# Nanobody substitutions against a Bacteroides F5/8 type C domain protein

The target is an F5/8 type C domain protein from Bacteroides.

Target sequence: MKKYTRTYTYQAAHVGNESNGTRWMAAVTDSSPYITVDLKEMRNVGECQFYFTKPTEGHTWRLEKSVDGKHWQACAEEKKLQARSPHVAVGIGEARYLRLHILRGDAGLWEWKIYE

Starting nanobody, numbered sequentially along its chain: QVQLQESGGGSVQAGGSLRLSCVASGSNFIVVIFDWYRQAPGKQRELVAGIFRIGNTFYGDFVKGRFTISRDNAKNTVYLQMDSLKPEDTAVYYCAARVYYTPFDSDDYWGHGTQVTVSS

Modelled complex:
Amino acid sequence: MKKYTRTYTYQAAHVGNESNGTRWMAAVTDSSPYITVDLKEMRNVGECQFYFTKPTEGHTWRLEKSVDGKHWQACAEEKKLQARSPHVAVGIGEARYLRLHILRGDAGLWEWKIYE
Amino acid sequence: QVQLQESGGGSVQAGGSLRLSCVASGSNFIVVIFDWYRQAPGKQRELVAGIFRIGNTFYGDFVKGRFTISRDNAKNTVYLQMDSLKPEDTAVYYCAARVYYTPFDSDDYWGHGTQVTVSS
């Protein structure tokens, strides 16, 4: 079985106005913003770490996984407003796609690290 | 439920060293973050150091390389090696842990604290 140990980095290179299109997280005012990552092939994901740009304000989130990018299932969640960075999801399992929904807190990430 | 038990506190002279330990016990949990906090009389509790399950670490600014946090995942134990101790380091040191029981259920736990006293 192959091990996959790769860091995926999603950074807001510039956090200007939302019409700029430079934010890699969508600023959706009426819904929870989300970020999707394509791992390019099936991986057995053990841990994710989310490095938020404003960690001290606290965040809640839901992580979803998919094999086809169309059908999604929840695989991890932080329901309590947590201010310590990074946030951690464990026990994710087999996935090709991961999707992080920011439910509460500022929707900006410096980095999303993904470990097998 | 998870329980945290600190050990290793005590009295030392300035320039000395101490090593704190904290064991998390219970069933069916993963500690995703261990932290050490401290609180001196009349002051707010402050973060000393933290360590994640995969081993990355962070330190409060006042540490300045004098303390080293480490963990043994097989033993659910976190350590704080404190070197070059100063009287200003005198405080009660608390172990804290954020644990997951399932990917959807987490909780925070605190130890009872251990006294560290540094004499001039």

All structures and outcomes here come from computed predictions rather than measurements.

## Mutant 1: I54Y

Problem: Is I54Y, in CDR2, predicted to strengthen or weaken binding?

Solution: Neither; predicted binding stays about the same. The binder's Ile54 rests against target Tyr115, and the larger tyrosine also reaches target Glu47, without evident benefit. The starting design remains the current lead.

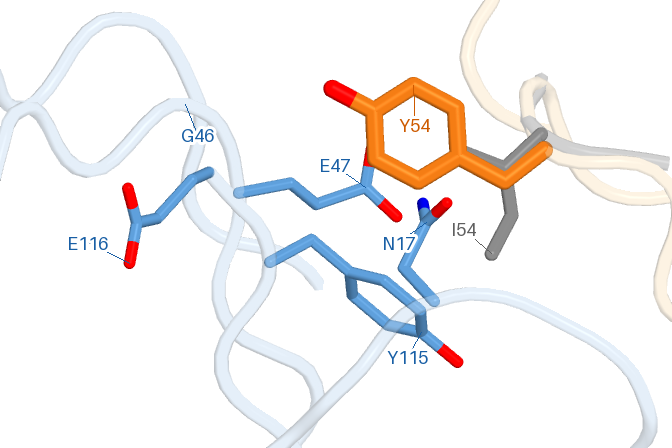
I54Y near target Glu47 and Tyr115, with the old side chain gray, the new one orange and target residues blue. The close-ups each come from a single predicted structure, whose polar contacts are dashed; the description keeps to bonds found in a majority of the models.

## Mutant 2: N56F

Problem: If we make N56F in CDR2, do we lose predicted affinity?

Solution: Yes, predicted affinity falls. The binder's Asn56 only grazes target Gln49 and Tyr51. A bulky ring may fit poorly there, but the mutant cannot be placed reliably, so the cause is uncertain.

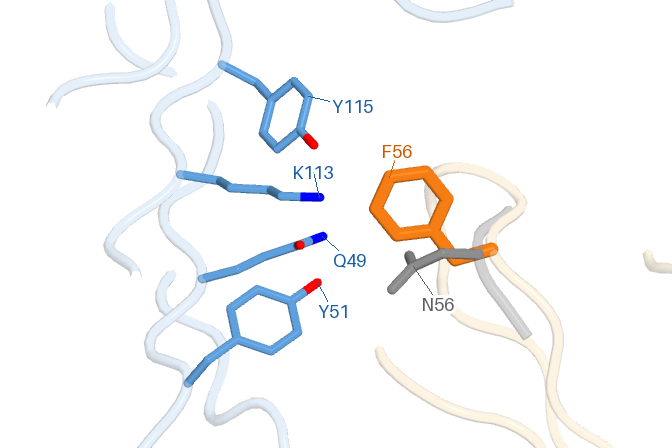
N56F beside target Gln49, Tyr51 and Tyr115.

## Mutant 3: I54M

Problem: Is I54M, in CDR2, expected to be favorable for binding?

Solution: Yes, it is predicted to be favorable, and this mutant becomes the current lead. Methionine keeps target Tyr115 and adds Glu47. Binder Pro103 gains contact with target Gly91, while binder Ser106 loses its hydrogen bond to target Glu78. Tyrosine makes the same gains without improving, so contacts alone do not explain the result.

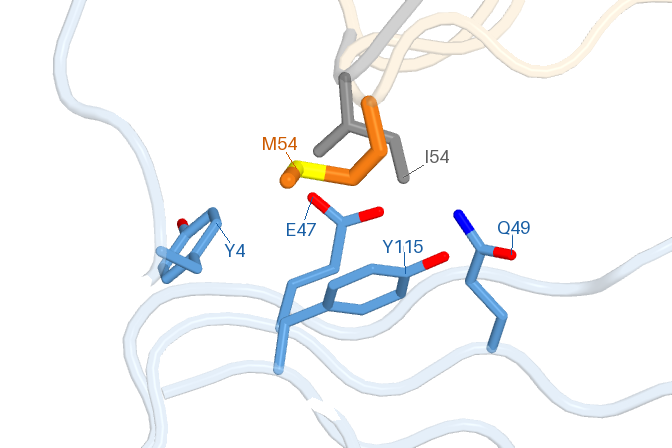
I54M with target Glu47, Gln49 and Tyr115.

## Mutant 4: F104W

Problem: Is the CDR3 mutant F104W predicted to bind more strongly?

Solution: No, its modelled binding is far weaker. The binder's Phe104 lies along the target strand from Ala74 to Glu77. Tryptophan loses the Ala74 contact, suggesting that its larger ring sits less well on this strand.

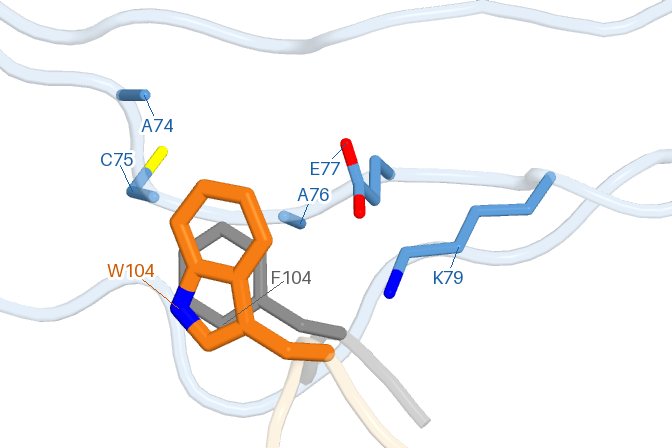
F104W along target Ala74 to Glu77.

## Mutant 5: Y100R/D107Y

Problem: Would Y100R/D107Y, both in CDR3, be expected to bind less well than the current lead?

Solution: No, it is predicted to bind better, and both substitutions carry forward. Like tyrosine, binder Arg100 contacts target Val90 and hydrogen-bonds to the Val88 backbone. It adds a hydrogen bond to the target's Glu77 backbone and a salt bridge with Glu78, which binder Arg98 gives up.

Binder Asp107's salt bridge with target Lys80 gives way to a glancing tyrosine contact. This mutant alone cannot assign credit to either substitution.

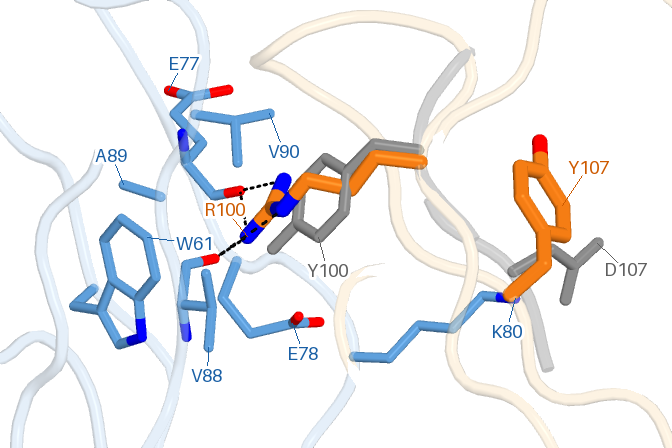
Y100R/D107Y with target Glu77, Glu78, Lys80, Val88 and Val90.

## Mutant 6: R53L

Problem: Is R53L, in CDR2, predicted to strengthen or weaken binding?

Solution: It is predicted to weaken it. The binder's Arg53 forms a salt bridge with target Glu47, whereas leucine only brushes target Tyr4, Glu47 and Val90. Depriving the carboxylate of a polar partner is the likely cost.

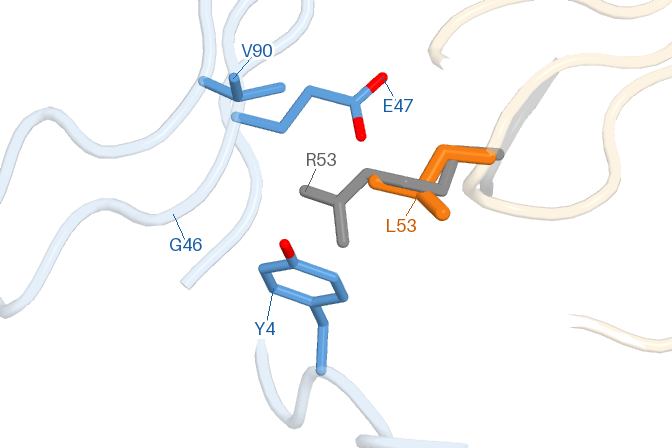
R53L near target Tyr4, Glu47 and Val90.

## Mutant 7: R98K

Problem: If we make R98K in CDR3, does predicted affinity drop?

Solution: Yes, computed affinity drops. Lysine keeps the charge and the hydrogen bond to target Gln82, but loses arginine's packing against target Arg84. The salt bridge between binder Arg100 and target Glu78 also disappears, so the damage may be indirect.

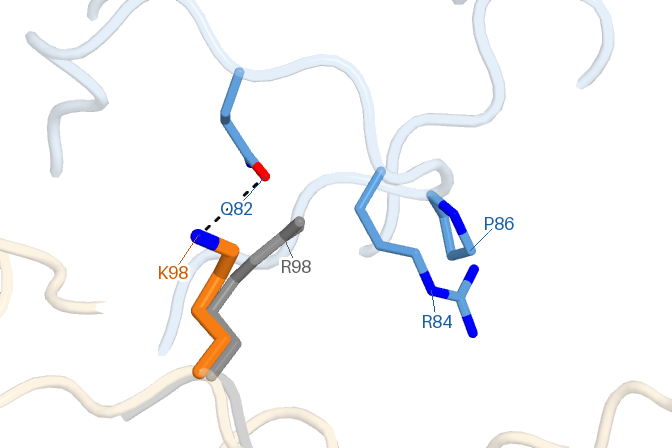
R98K beside target Gln82, Arg84 and Pro86.

## Mutant 8: V32L

Problem: Could V32L, in CDR1, be a favorable change for predicted binding?

Solution: No, it is predicted to be strongly unfavorable. The binder's Val32 nestles against target Val88 and Val90. This hydrophobic patch may leave no room for a longer side chain, although there is no dependable model of the leucine complex to confirm that.

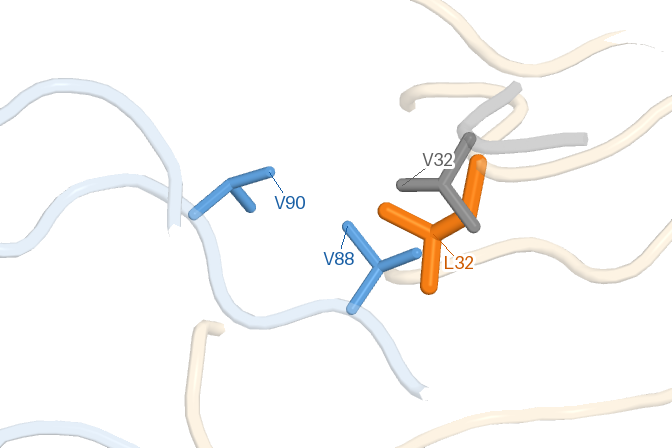
V32L with target Val88 and Val90.

## Mutant 9: I33V/R53W

Problem: Is I33V/R53W, spanning CDR1 and CDR2, predicted to bind more strongly?

Solution: No, it is predicted to bind much more weakly. Binder Ile33 leans on target Val88, but the shorter valine merely skims target Arg84. Tryptophan forfeits the salt bridge with target Glu47, and binder Arg100 loses contact with target Val90. Either substitution, or both, could be responsible.

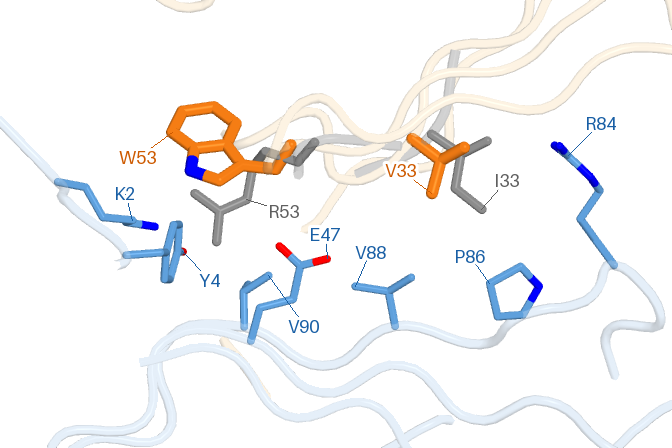
I33V/R53W with target Glu47, Arg84, Val88 and Val90.

## Mutant 10: R100Y

Problem: Would the CDR3 reversion R100Y be expected to bind less well than the current lead?

Solution: Yes, its predicted binding is poorer. Tyrosine retains the contacts with target Val88 and Val90 but loses the Glu78 salt bridge and the Glu77 backbone bond. New salt bridges, from binder Arg98 to target Glu78 and binder Asp105 to target Lys79, do not compensate. Because binder Tyr107 stays, this comparison isolates the benefit of arginine at position 100.

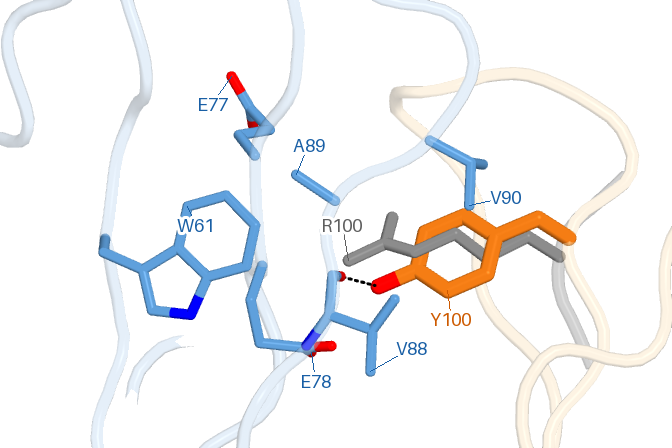
R100Y among target Glu77, Glu78, Val88 and Val90.

## Mutant 11: Y107F

Problem: Does Y107F, in CDR3, strengthen or weaken modelled binding?

Solution: Neither; modelled binding is essentially unchanged. Both rings make only faint contact with target Lys80, so the hydroxyl probably contributes little. The current lead keeps tyrosine.

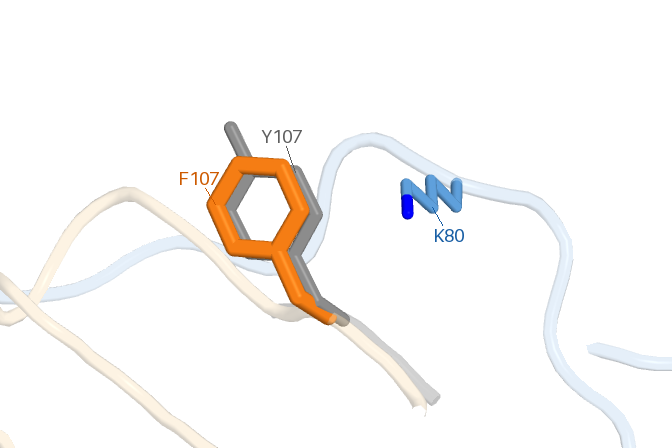
Y107F next to target Lys80.

## Mutant 12: P103H

Problem: If we make P103H in CDR3, do we lose predicted affinity?

Solution: Yes, predicted affinity declines. The binder's Pro103 sits against target Ala76 and shares a backbone hydrogen bond with target Glu77. Histidine keeps that bond but trades Ala76 for target Gly91 and a hydrogen bond to the Val90 backbone. Neighboring binder Phe104 loses target Ala74 and Cys75, suggesting that proline's rigidity helps position it.

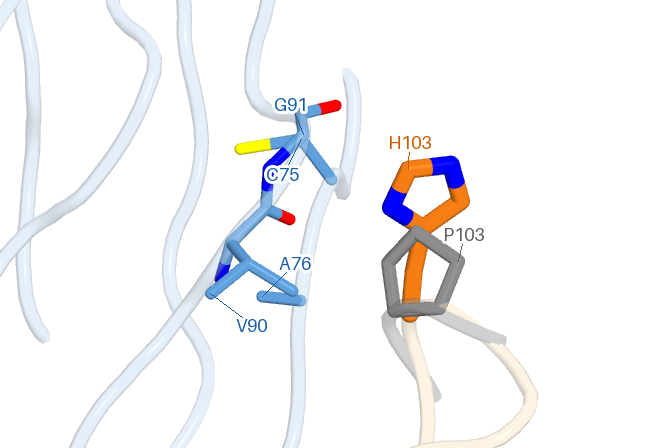
P103H with target Cys75, Ala76, Val90 and Gly91.

## Mutant 13: R98W/R100V

Problem: Is the CDR3 pair R98W/R100V expected to favor binding?

Solution: No, the prediction is very unfavorable. It removes two binder arginines that together engage target Glu77, Glu78, Gln82, Arg84, Val88 and Val90. Losing their polar bonds plausibly hurts, but the mutant's placement is uncertain and the two effects cannot be separated.

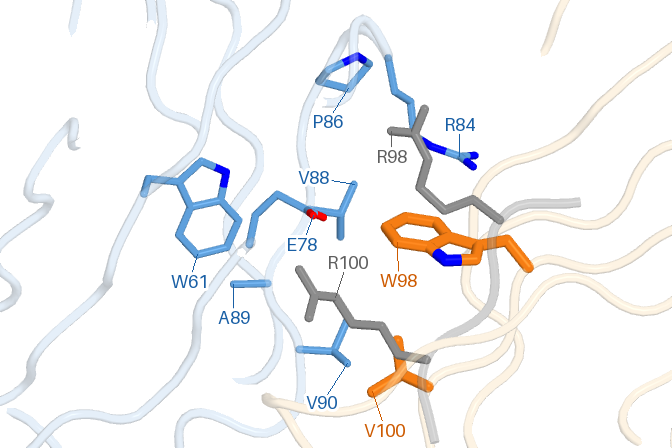
R98W/R100V near target Glu78, Arg84, Val88 and Val90.

## Mutant 14: F104M

Problem: Is the CDR3 mutant F104M predicted to bind more tightly?

Solution: No, its computed binding is weaker. Methionine covers target Cys75 to Glu77 but, like tryptophan, misses Ala74. Binder Ile33 also loses target Val88. Phenylalanine's shape seems to match this strand better than either alternative.

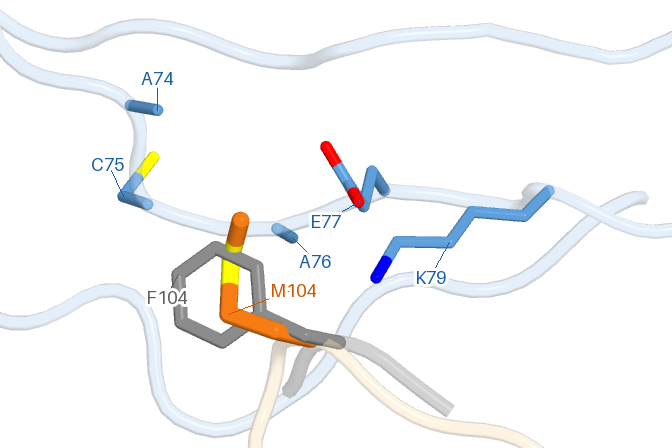
F104M alongside target Ala74 to Glu77 and Lys79.

## Mutant 15: F52L

Problem: Would F52L, in CDR2, be expected to bind less well than the current lead?

Solution: No, it is predicted to bind far better and becomes the current lead. Leucine preserves phenylalanine's contacts with target Pro86 and Val88 and adds Gln49. Binder Phe104 also gains a backbone hydrogen bond to target Lys79. The smaller hydrophobic side chain may let the whole interface settle more snugly.

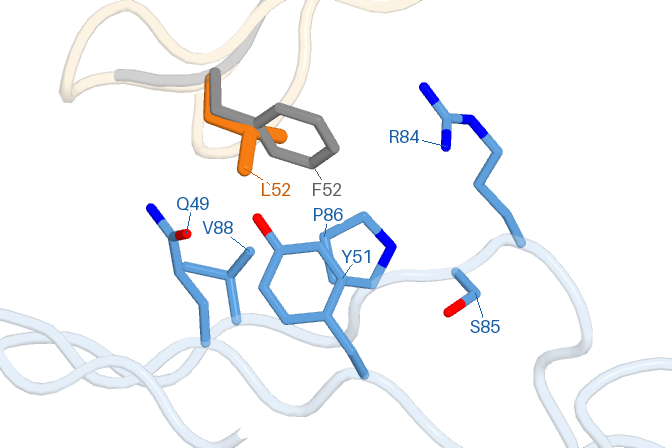
F52L with target Gln49, Pro86 and Val88.

## Mutant 16: R53H

Problem: Is R53H, in CDR2, predicted to strengthen or weaken binding?

Solution: Neither; predicted binding is comparable, and the current lead keeps arginine. Histidine replaces the salt bridge to target Glu47 with a hydrogen bond and drops a contact with target Val90. Taken with R53L, this suggests that a polar partner for Glu47 matters more than a full charge.

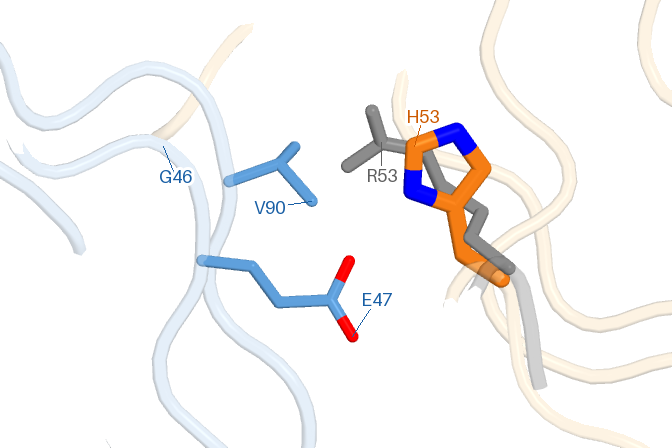
R53H near target Glu47 and Val90.

## Mutant 17: F58L/R98H

Problem: If we make F58L/R98H, in CDR2 and CDR3, do we lose predicted affinity?

Solution: No, predicted affinity holds about level, and neither substitution is adopted. Binder Phe58 rests on target Tyr51 and Pro86, whereas leucine scarcely reaches target Arg84 and Ser85. Histidine retains the hydrogen bond to target Gln82 without arginine's packing. The contacts do not explain why these losses are tolerated.

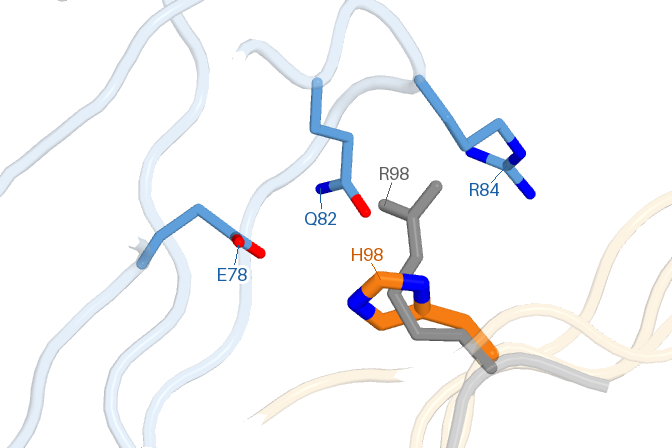
The R98H substitution with target Glu78, Gln82 and Arg84.

## Mutant 18: R98F

Problem: Is R98F, in CDR3, a favorable change for predicted binding?

Solution: It is predicted to be neutral, so arginine stays. Phenylalanine loses the hydrogen bond to target Gln82 but still lies against target Arg84. Binder Asp108 gains a salt bridge with that arginine, perhaps compensating, while binder Ile33 loses target Val88.

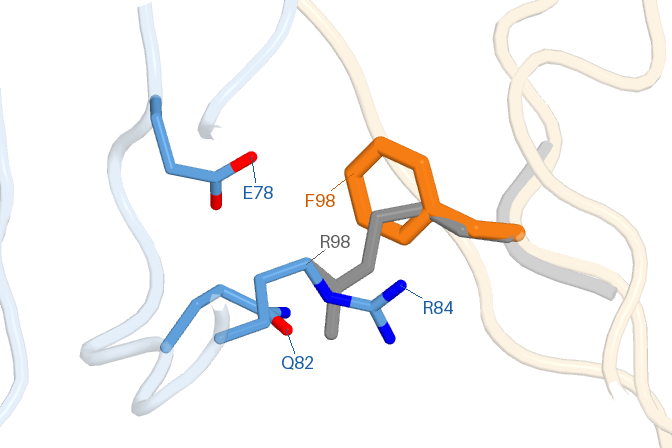
R98F beside target Glu78, Gln82 and Arg84.

## Mutant 19: M54V

Problem: Is the CDR2 mutant M54V predicted to bind more strongly?

Solution: No, its predicted binding is similar, and methionine stays. Both side chains touch target Glu47 and Tyr115, so methionine's length appears dispensable in this background.

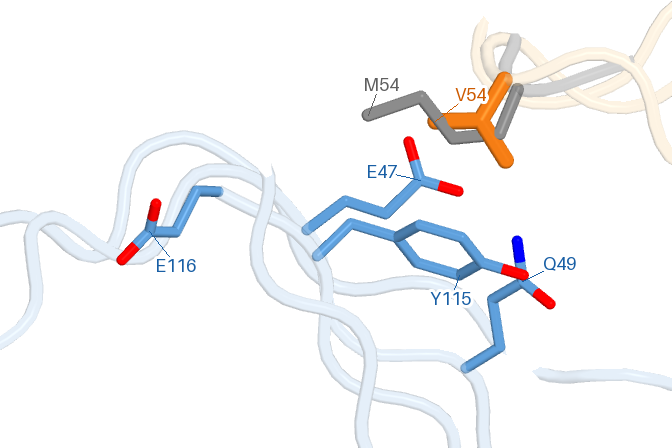
M54V with target Glu47 and Tyr115.

## The final design

The best design is mutant 15, which carries F52L/I54M/Y100R/D107Y and is predicted to bind far better than the starting nanobody.

Final sequence: QVQLQESGGGSVQAGGSLRLSCVASGSNFIVVIFDWYRQAPGKQRELVAGILRMGNTFYGDFVKGRFTISRDNAKNTVYLQMDSLKPEDTAVYYCAARVRYTPFDSYDYWGHGTQVTVSS

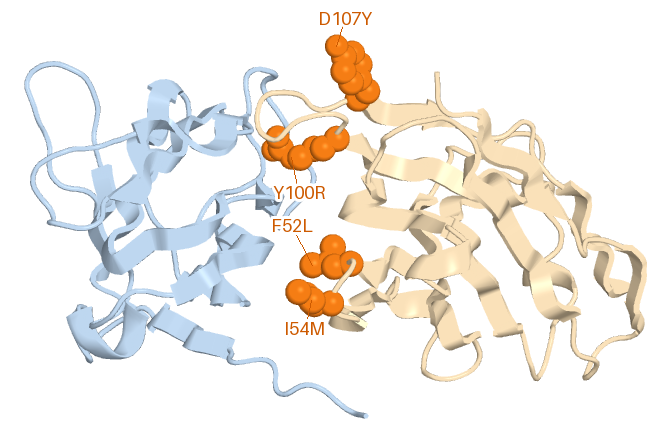
The final complex, with the target pale blue, the binder pale orange and side chains that differ from the start as orange spheres.

## What this target wants from a binder

The predictions favor compact hydrophobic side chains around target Pro86, Val88 and Val90: valine at binder position 32 and leucine at 52. Both positions fare far worse with the larger residue tried.

At the target's acidic residues, they favor polar partners. Binder Arg100 pairs with target Glu78 while bonding to the backbones of two strands, and either arginine or histidine at binder position 53 serves target Glu47. Along target Ala74 to Glu77, they favor binder Pro103 and Phe104, which combine close packing with backbone hydrogen bonds.

Binder positions 54, 98 and 107 allow more latitude, accepting methionine or valine, arginine or phenylalanine, and tyrosine or phenylalanine, respectively. The predictions argue against leucine at binder positions 32 or 53, phenylalanine at 56, lysine at 98, tyrosine at 100, histidine at 103, and tryptophan or methionine at 104.